Editing a minibinder against a hemerythrin-like protein

The target is a hemerythrin-like metal-binding protein from Betaproteobacteria.

Target sequence: MPIAMWTPELSLGVESLDADHRQLIDTLNQVFDALLFDRSSSALHGALATLNDYVTGHFAREEAWMQARNHPDLVRHRQEHEALRDQLALLCAMRELSDQERSVELLMVLRDWLLGHIAHSDRDASAA

Starting minibinder: RKLVFHVEDARALEILRGLIEKLRRKKRRGESSAREDSMLRRFEALYEELRRLYEEYQRRKRQ

Computed backbone of the complex, before any changes:
Amino acid sequence: MPIAMWTPELSLGVESLDADHRQLIDTLNQVFDALLFDRSSSALHGALATLNDYVTGHFAREEAWMQARNHPDLVRHRQEHEALRDQLALLCAMRELSDQERSVELLMVLRDWLLGHIAHSDRDASAA
Amino acid sequence: RKLVFHVEDARALEILRGLIEKLRRKKRRGESSAREDSMLRRFEALYEELRRLYEEYQRRKRQ
């Protein structure tokens, strides 16, 4: 059971960016499933690796798309991207966290970021 | 445009409640760090959000 669902209303009209946002939602659901089913450090490590690869690729694609359009919010988006990357690195480095604690923190980080990011990306893409 | 969230399984609530209780005990013993106190507050807020979503799911299912 997914904790979050992609709907067509979330589409930016840009296929590569939409695919990236779907991957983030899928990763959030994987973290939630790991929490639910006690699919321990292996499943969590897989979700973190997928997220790291996606974050690197998605941020580059979105920033390139915004730069090509001279988007006024590019600087703010880069700052938001760096903040998420820093939060993820901190969570990965905190050895005192149990796998369940790390999963809950990751869930919260992804949820909060998705709520803010998709809301801003929708408006910014439409304005361009 | 909203991302839609659902909770259909009580196990997430049970796990989170256990984590919260562990952190609460550590705080009562004076053994929690500022980071752990902040984490406790975040987990408590998340628990209430997930509980509300779960209760909403249960209500819809009964209708």

All structures and outcomes here are computed predictions, and none has been tested in the lab.

What happens with F43L and L46P, both in the binder's second helix?

Prediction: The mutant ranks far lower and has no reliable placement on the target. In the parent sequence, F43 lies against target E101, V104, E105 and M108, and L46 also meets M108. Leucine covers less surface than phenylalanine and proline disrupts helices, so either could be responsible.

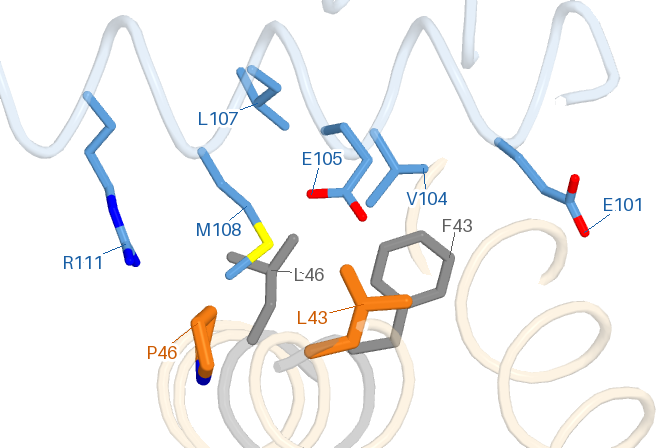
F43L and L46P overlaid on the parent's pose near target V104 and M108, with old side chains gray, new ones orange and target residues blue. These views use one predicted model apiece and draw its polar contacts as dashes; the text goes by what most predictions agree on, which may be fewer bonds.

How do R11V and R42L fare, one in each helix?

Prediction: They rank far lower, with no settled binding mode. Binder R11 rests on target F37, while R42 forms a salt bridge with target E105 and touches M108. Both replacements are shorter and uncharged, and probably cannot match arginine's reach or its pairing with an acid.

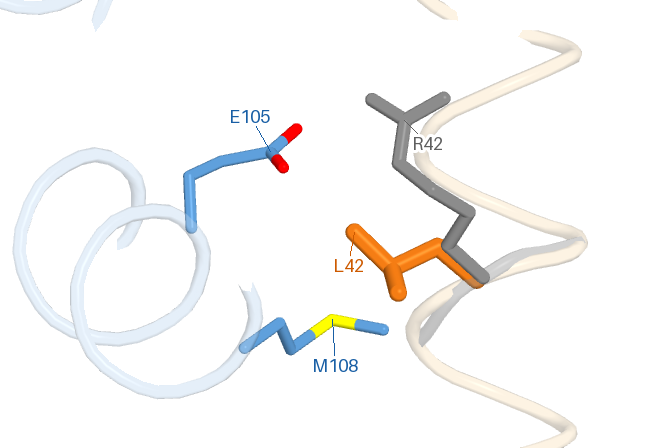
R42L overlaid on the parent's pose, with target E105 and M108.

What about V4L and D9M, in the binder's opening loop?

Prediction: This pair falls far below the parent sequence, and its position is uncertain. Binder V4 only grazes target I3, A4 and M5, and D9 sits against target L36. These modest contacts do not explain so large a drop.

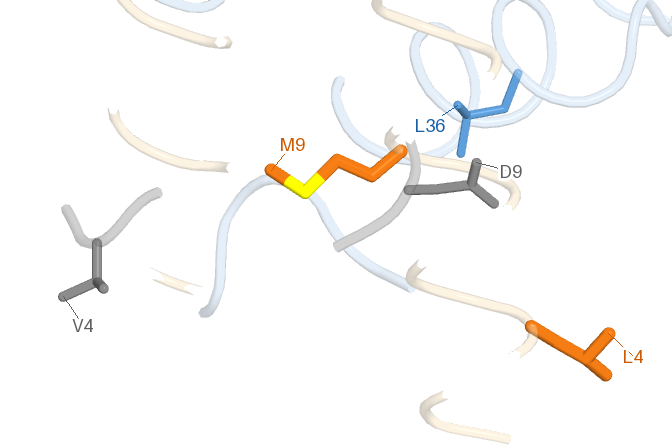
V4L and D9M overlaid on the parent's pose, with target L36.

Where do L46I and E49A leave the design?

Prediction: Far lower in rank, without a dependable complex. Alanine cannot keep the salt bridge from binder E49 to target R111. Isoleucine branches closer to the backbone than leucine does and may fit target M108 less well, though the two effects cannot be separated.

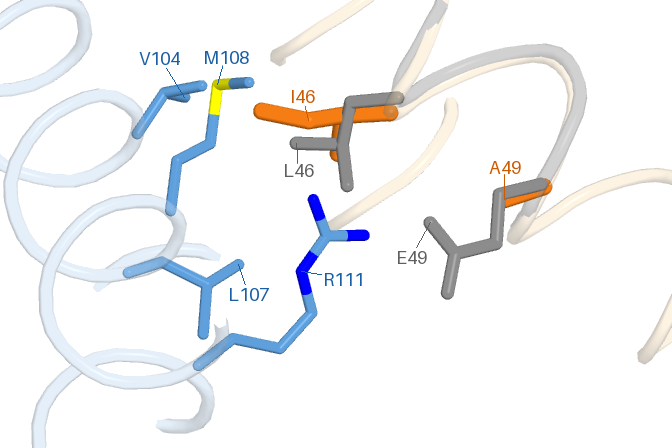
L46I and E49A overlaid on the parent's pose, with target V104, L107, M108 and R111.

What do R35K and F43S do to the second helix?

Prediction: The mutant ranks far lower and cannot be placed with confidence. Binder R35 touches target M94 and pairs with E96, a charge pairing that lysine could in principle preserve. F43S looks the harsher edit, leaving a small polar group where a ring covered target V104 and M108.

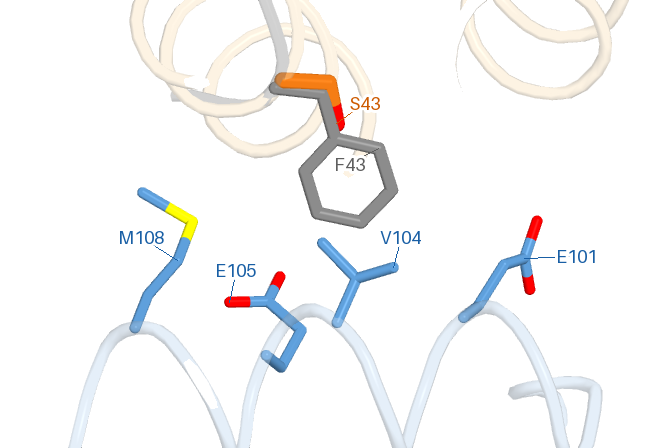
F43S overlaid on the parent's pose, with target E101, V104, E105 and M108.

Next, how does the loop respond to F5L and D9L?

Prediction: The rank is far lower, and no clear docking emerges. Binder F5 reaches target I3, A4, L28, R111 and L115, and D9 meets L36. Leucine at 5 may cover less of that patch, or the loop may need a polar residue at 9, as the D9M mutant also hints.

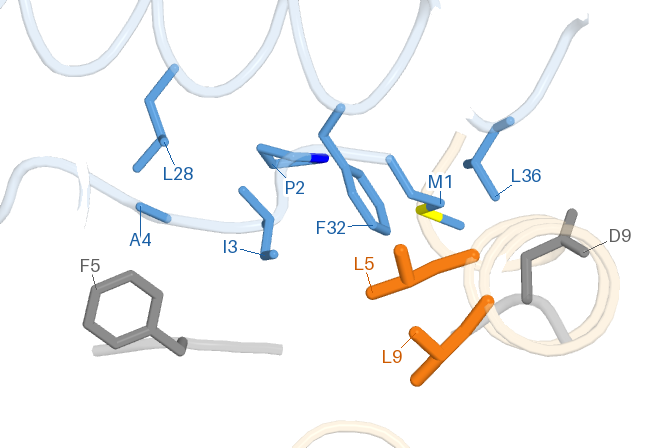
F5L and D9L overlaid on the parent's pose, with target residues including I3, A4, L28 and L36.

What follows from R1S and L19E?

Prediction: Together they rank far lower, leaving the binding mode unresolved. Binder R1 lies along target E9, and L19 along target Q100. Serine removes a positive charge beside an acid, while glutamate adds a negative one near target E101, so both could be electrostatically unfavorable.

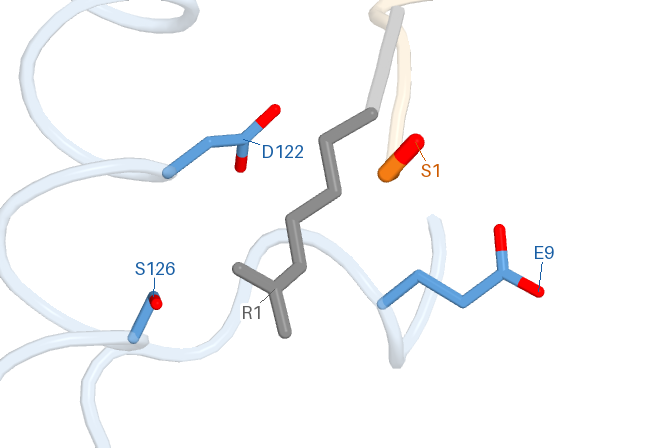
R1S, with target E9, D122 and S126.

How does the binder take L3A and R11P?

Prediction: It ranks far lower, with no trustworthy placement. Binder L3 nestles against target A4, I25 and L114, a nonpolar patch that alanine is probably too short to fill. Proline replaces the arginine that met target F37 and may also distort the first helix.

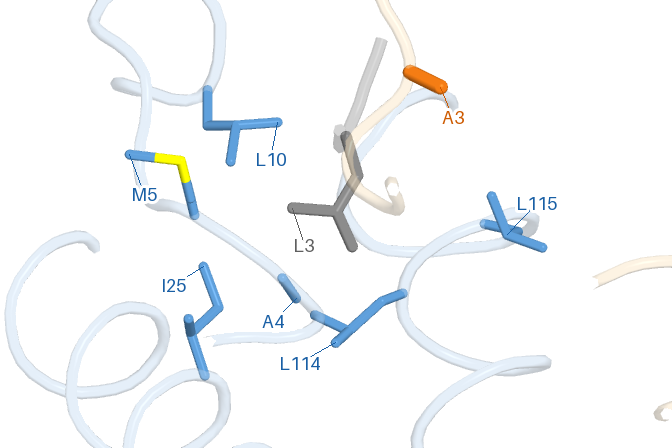
L3A, with target A4, M5, L10, I25, L114 and L115.

And with two added rings, A12F and L50Y?

Prediction: The mutant ranks about level with the parent sequence, which is retained. Binder F12 keeps alanine's contact with target F32 and adds L36. Y50 brushes target I3, as leucine did, along with R111, and binder K22 gains a salt bridge to target E101. There seems to be room for both rings, but no net benefit.

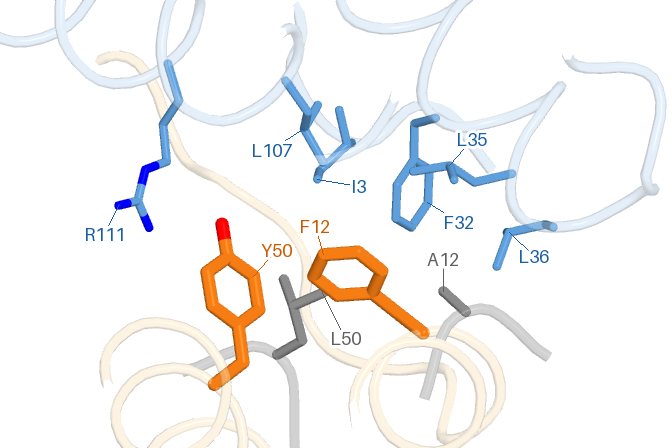
A12F and L50Y, with target residues including I3, F32, L36 and R111.

What comes of two glutamines in the loop, H6Q and E8Q?

Prediction: This mutant ranks higher and becomes the parent sequence. Binder Q6 keeps the backbone hydrogen bond to target I3 and adds contact with M5. Q8 stays against target M1, which binder D9 now touches too. A closer fit to the target's N-terminal segment may explain the gain, though neither edit is tested alone.

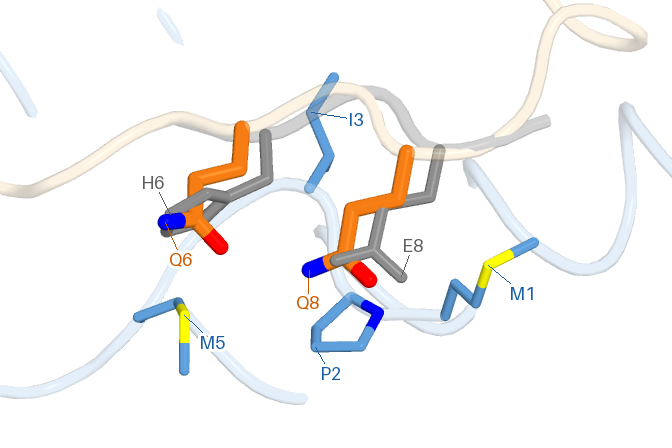
H6Q and E8Q, with target M1, P2, I3 and M5.

How do V7A and L23I compare with this new parent sequence?

Prediction: They rank lower. Binder V7 only skims target I3, and L23 only skims target E101, while neither replacement holds a lasting contact. Such light touches explain little, so the cost may lie in the binder's own shape.

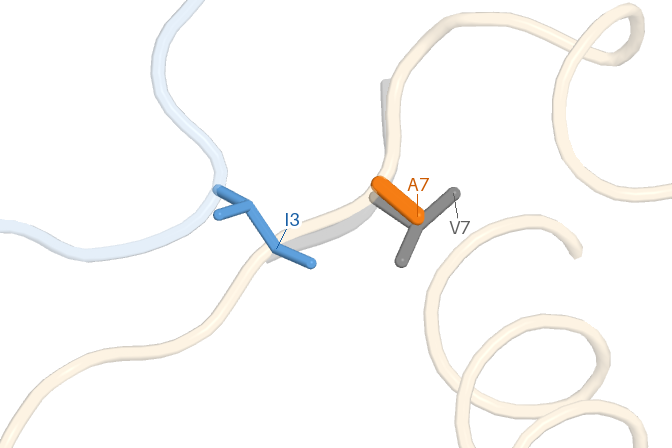
V7A, with target I3.

What is the effect of a pair of tyrosines, L3Y and E49Y?

Prediction: The design drops to a far lower rank. Binder L3 sits among target I25, L114 and I118, but Y3 has no consistent contact, perhaps because the ring does not fit there. Y49 still lies against target R111 but cannot form the salt bridge. Binder F5 picks up target L114, evidently without making up the difference.

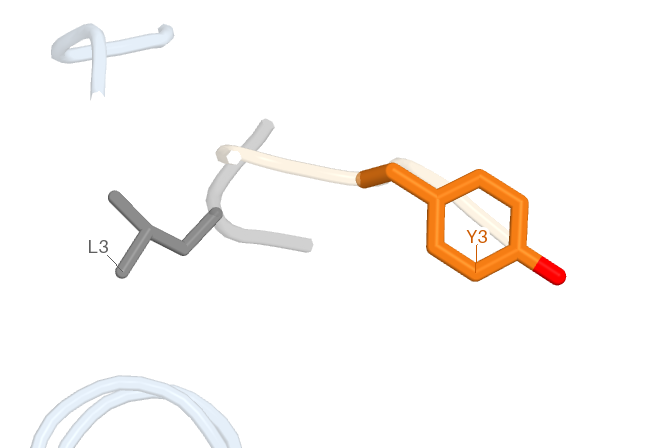
L3Y, with the old binder overlaid on the new pose and no target residue near enough to draw.

In the first helix, what do L16E and L19I do?

Prediction: The result ranks far lower. Binder E16 still meets target V104 and I19 still meets Q100, but the salt bridge from binder E49 to target R111 disappears. A charge pressed against nonpolar V104 is a plausible cause, since a contact can persist while its chemistry worsens.

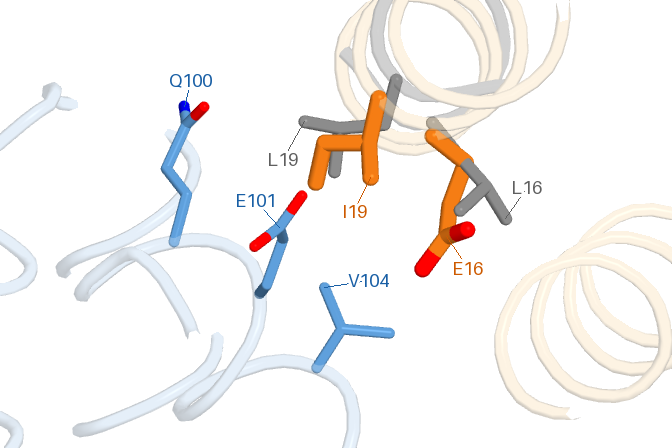
L16E and L19I, with target Q100, E101 and V104.

How does the combination of L19R and L46Q turn out?

Prediction: It ranks far lower and finds no convincing position on the target. The edits replace the leucines that meet target Q100 and M108 with polar side chains. That likely weakens nonpolar packing, at the interface or between the binder's own helices.

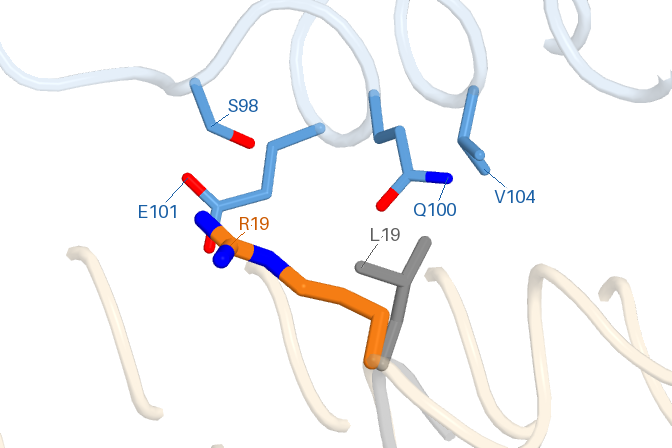
L19R overlaid on the parent's pose, with target S98, Q100, E101 and V104.

What if the edits are L19S and R35Y?

Prediction: The ranking is far lower. Binder S19 is left with only a faint touch on target Q100. Y35 keeps target M94 and hydrogen-bonds to E105, but gives up the salt bridge to E96. Every replacement for L19 so far accompanies a large drop, suggesting that leucine's shape matters, although each comes with a second edit.

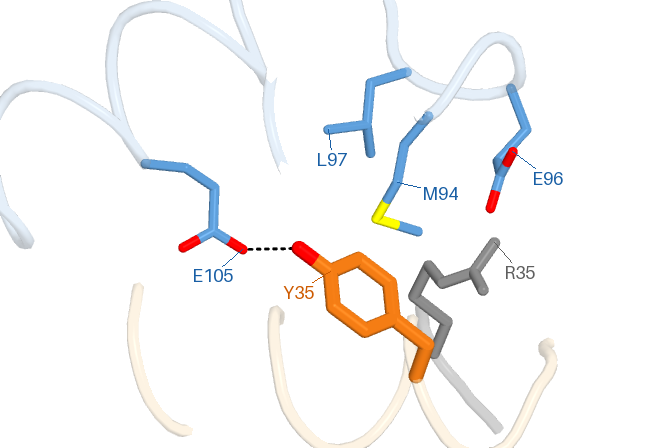
R35Y, with target M94, E96, L97 and E105.

Where does the design stand with R35L and R42Q?

Prediction: It ranks far below the parent sequence, with no well-defined complex. These binder arginines form salt bridges to target E96 and E105. Neutralizing both at once probably leaves this acidic stretch of the target poorly matched.

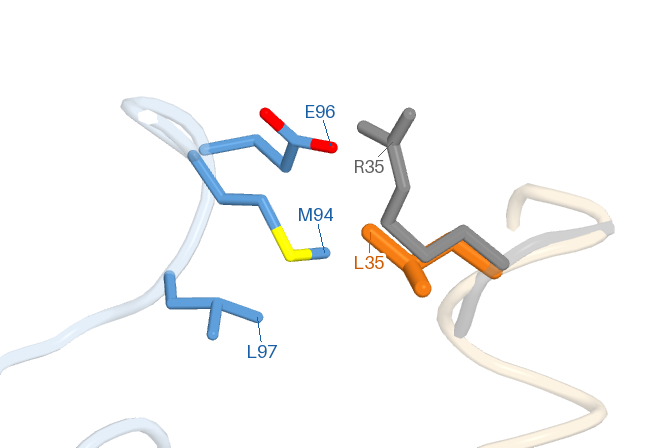
R35L, with target M94, E96 and L97.

What happens when F5L is paired with L50F?

Prediction: The mutant ranks higher and takes over as the parent sequence. Binder L5 retains only target A4 and R111, while F50 settles against I3 and F32, where leucine merely brushed I3. Binder L3 gains target A4 and D9 gains L36, though V4 loses a backbone hydrogen bond to target M5.

The new ring may take over the packing on target I3 that F5 gives up. Leucine at 5 is tolerated here, which casts suspicion on D9L in the earlier pairing, although the surrounding sequence also differs.

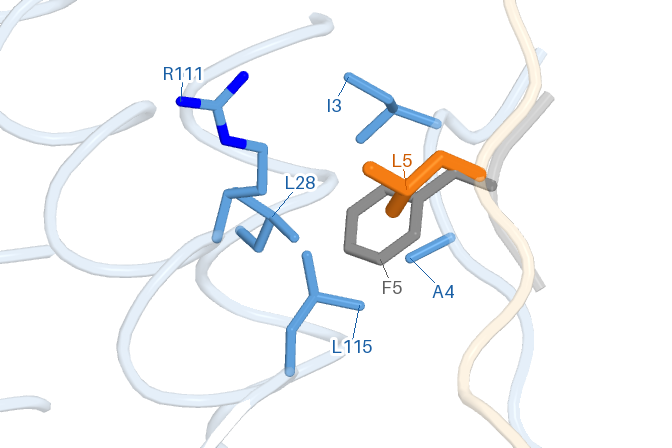
F5L, with target I3, A4, L28, R111 and L115.

How do Q8K and F50R fare from there?

Prediction: They rank far lower, and the docking becomes uncertain. Binder Q8 lies against target M1, and F50 against I3 and F32. Arginine at 50 would bring a charge to that nonpolar patch and close to target R111, a likely mismatch, though the lysine may contribute.

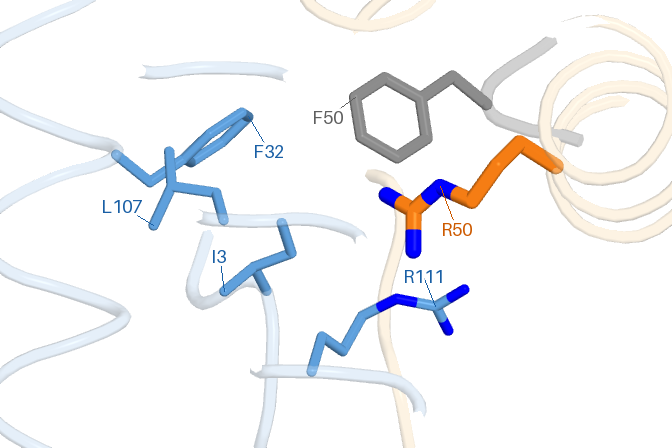
F50R overlaid on the parent's pose, with target I3, F32, L107 and R111.

What do R35M and F43Y make of the interface?

Prediction: The rank is essentially unchanged, so the parent sequence stays. Binder M35 keeps target M94 but loses E96, and binder M39 loses contact with target E105. Y43 still covers target V104, E105 and M108, and adds hydrogen bonds to E105 and the backbone of E101. These may offset the lost salt bridge, or that bridge may matter little on its own.

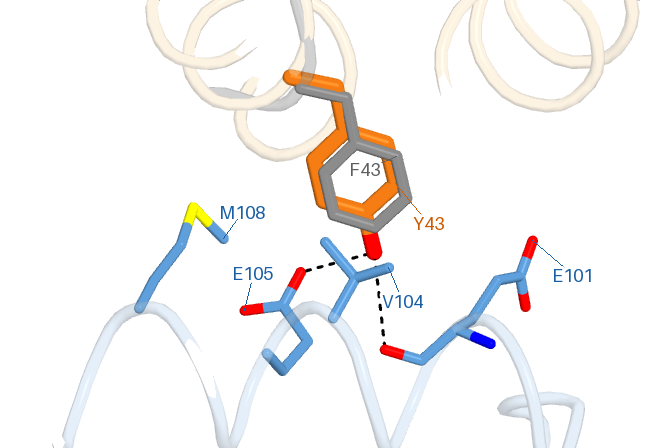
F43Y, with target E101, V104, E105 and M108.

The best design carries F5L, H6Q, E8Q and L50F. It ranks far higher than the starting design, and its interface is predicted with confidence.

Final sequence: RKLVLQVQDARALEILRGLIEKLRRKKRRGESSAREDSMLRRFEALYEEFRRLYEEYQRRKRQ

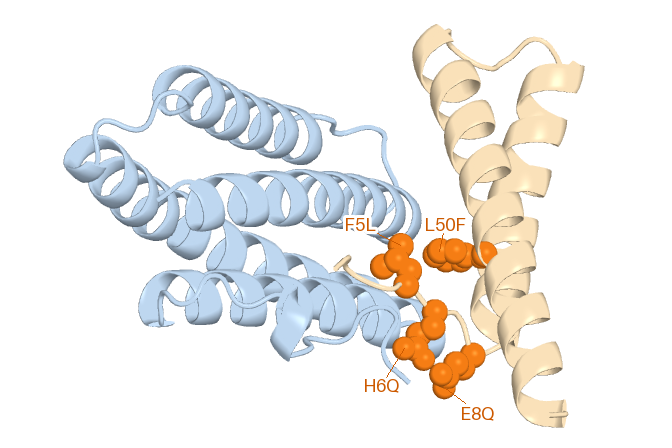
The final complex, with the target pale blue, the binder pale orange and the side chains that differ from the start as orange spheres.

Since every mutant pairs two edits, preferences at single positions remain inferences. In the binder's loop, the predictions favor leucine at 3 against target I25 and L114, and glutamines at 6 and 8 along the target's N-terminus, with the backbone bond to I3 intact. Leucine at 5 works alongside phenylalanine at 50, which covers target I3 and F32. On the helices, they favor leucines at 16, 19 and 46 against target V104, Q100 and M108, and an aromatic ring at 43 over V104 and M108.

Around this core, the predictions favor keeping binder R1 near target E9 and D122, R11 on F37, R42 paired with E105, and E49 paired with R111. Binder R35 suits target E96, though methionine serves when accompanied by Y43. The changes to avoid are prolines in the helices, charged or small polar side chains at the nonpolar contacts, alanine or tyrosine at 3, nonpolar replacements for D9, and the loss of both arginines that face the target's acidic stretch.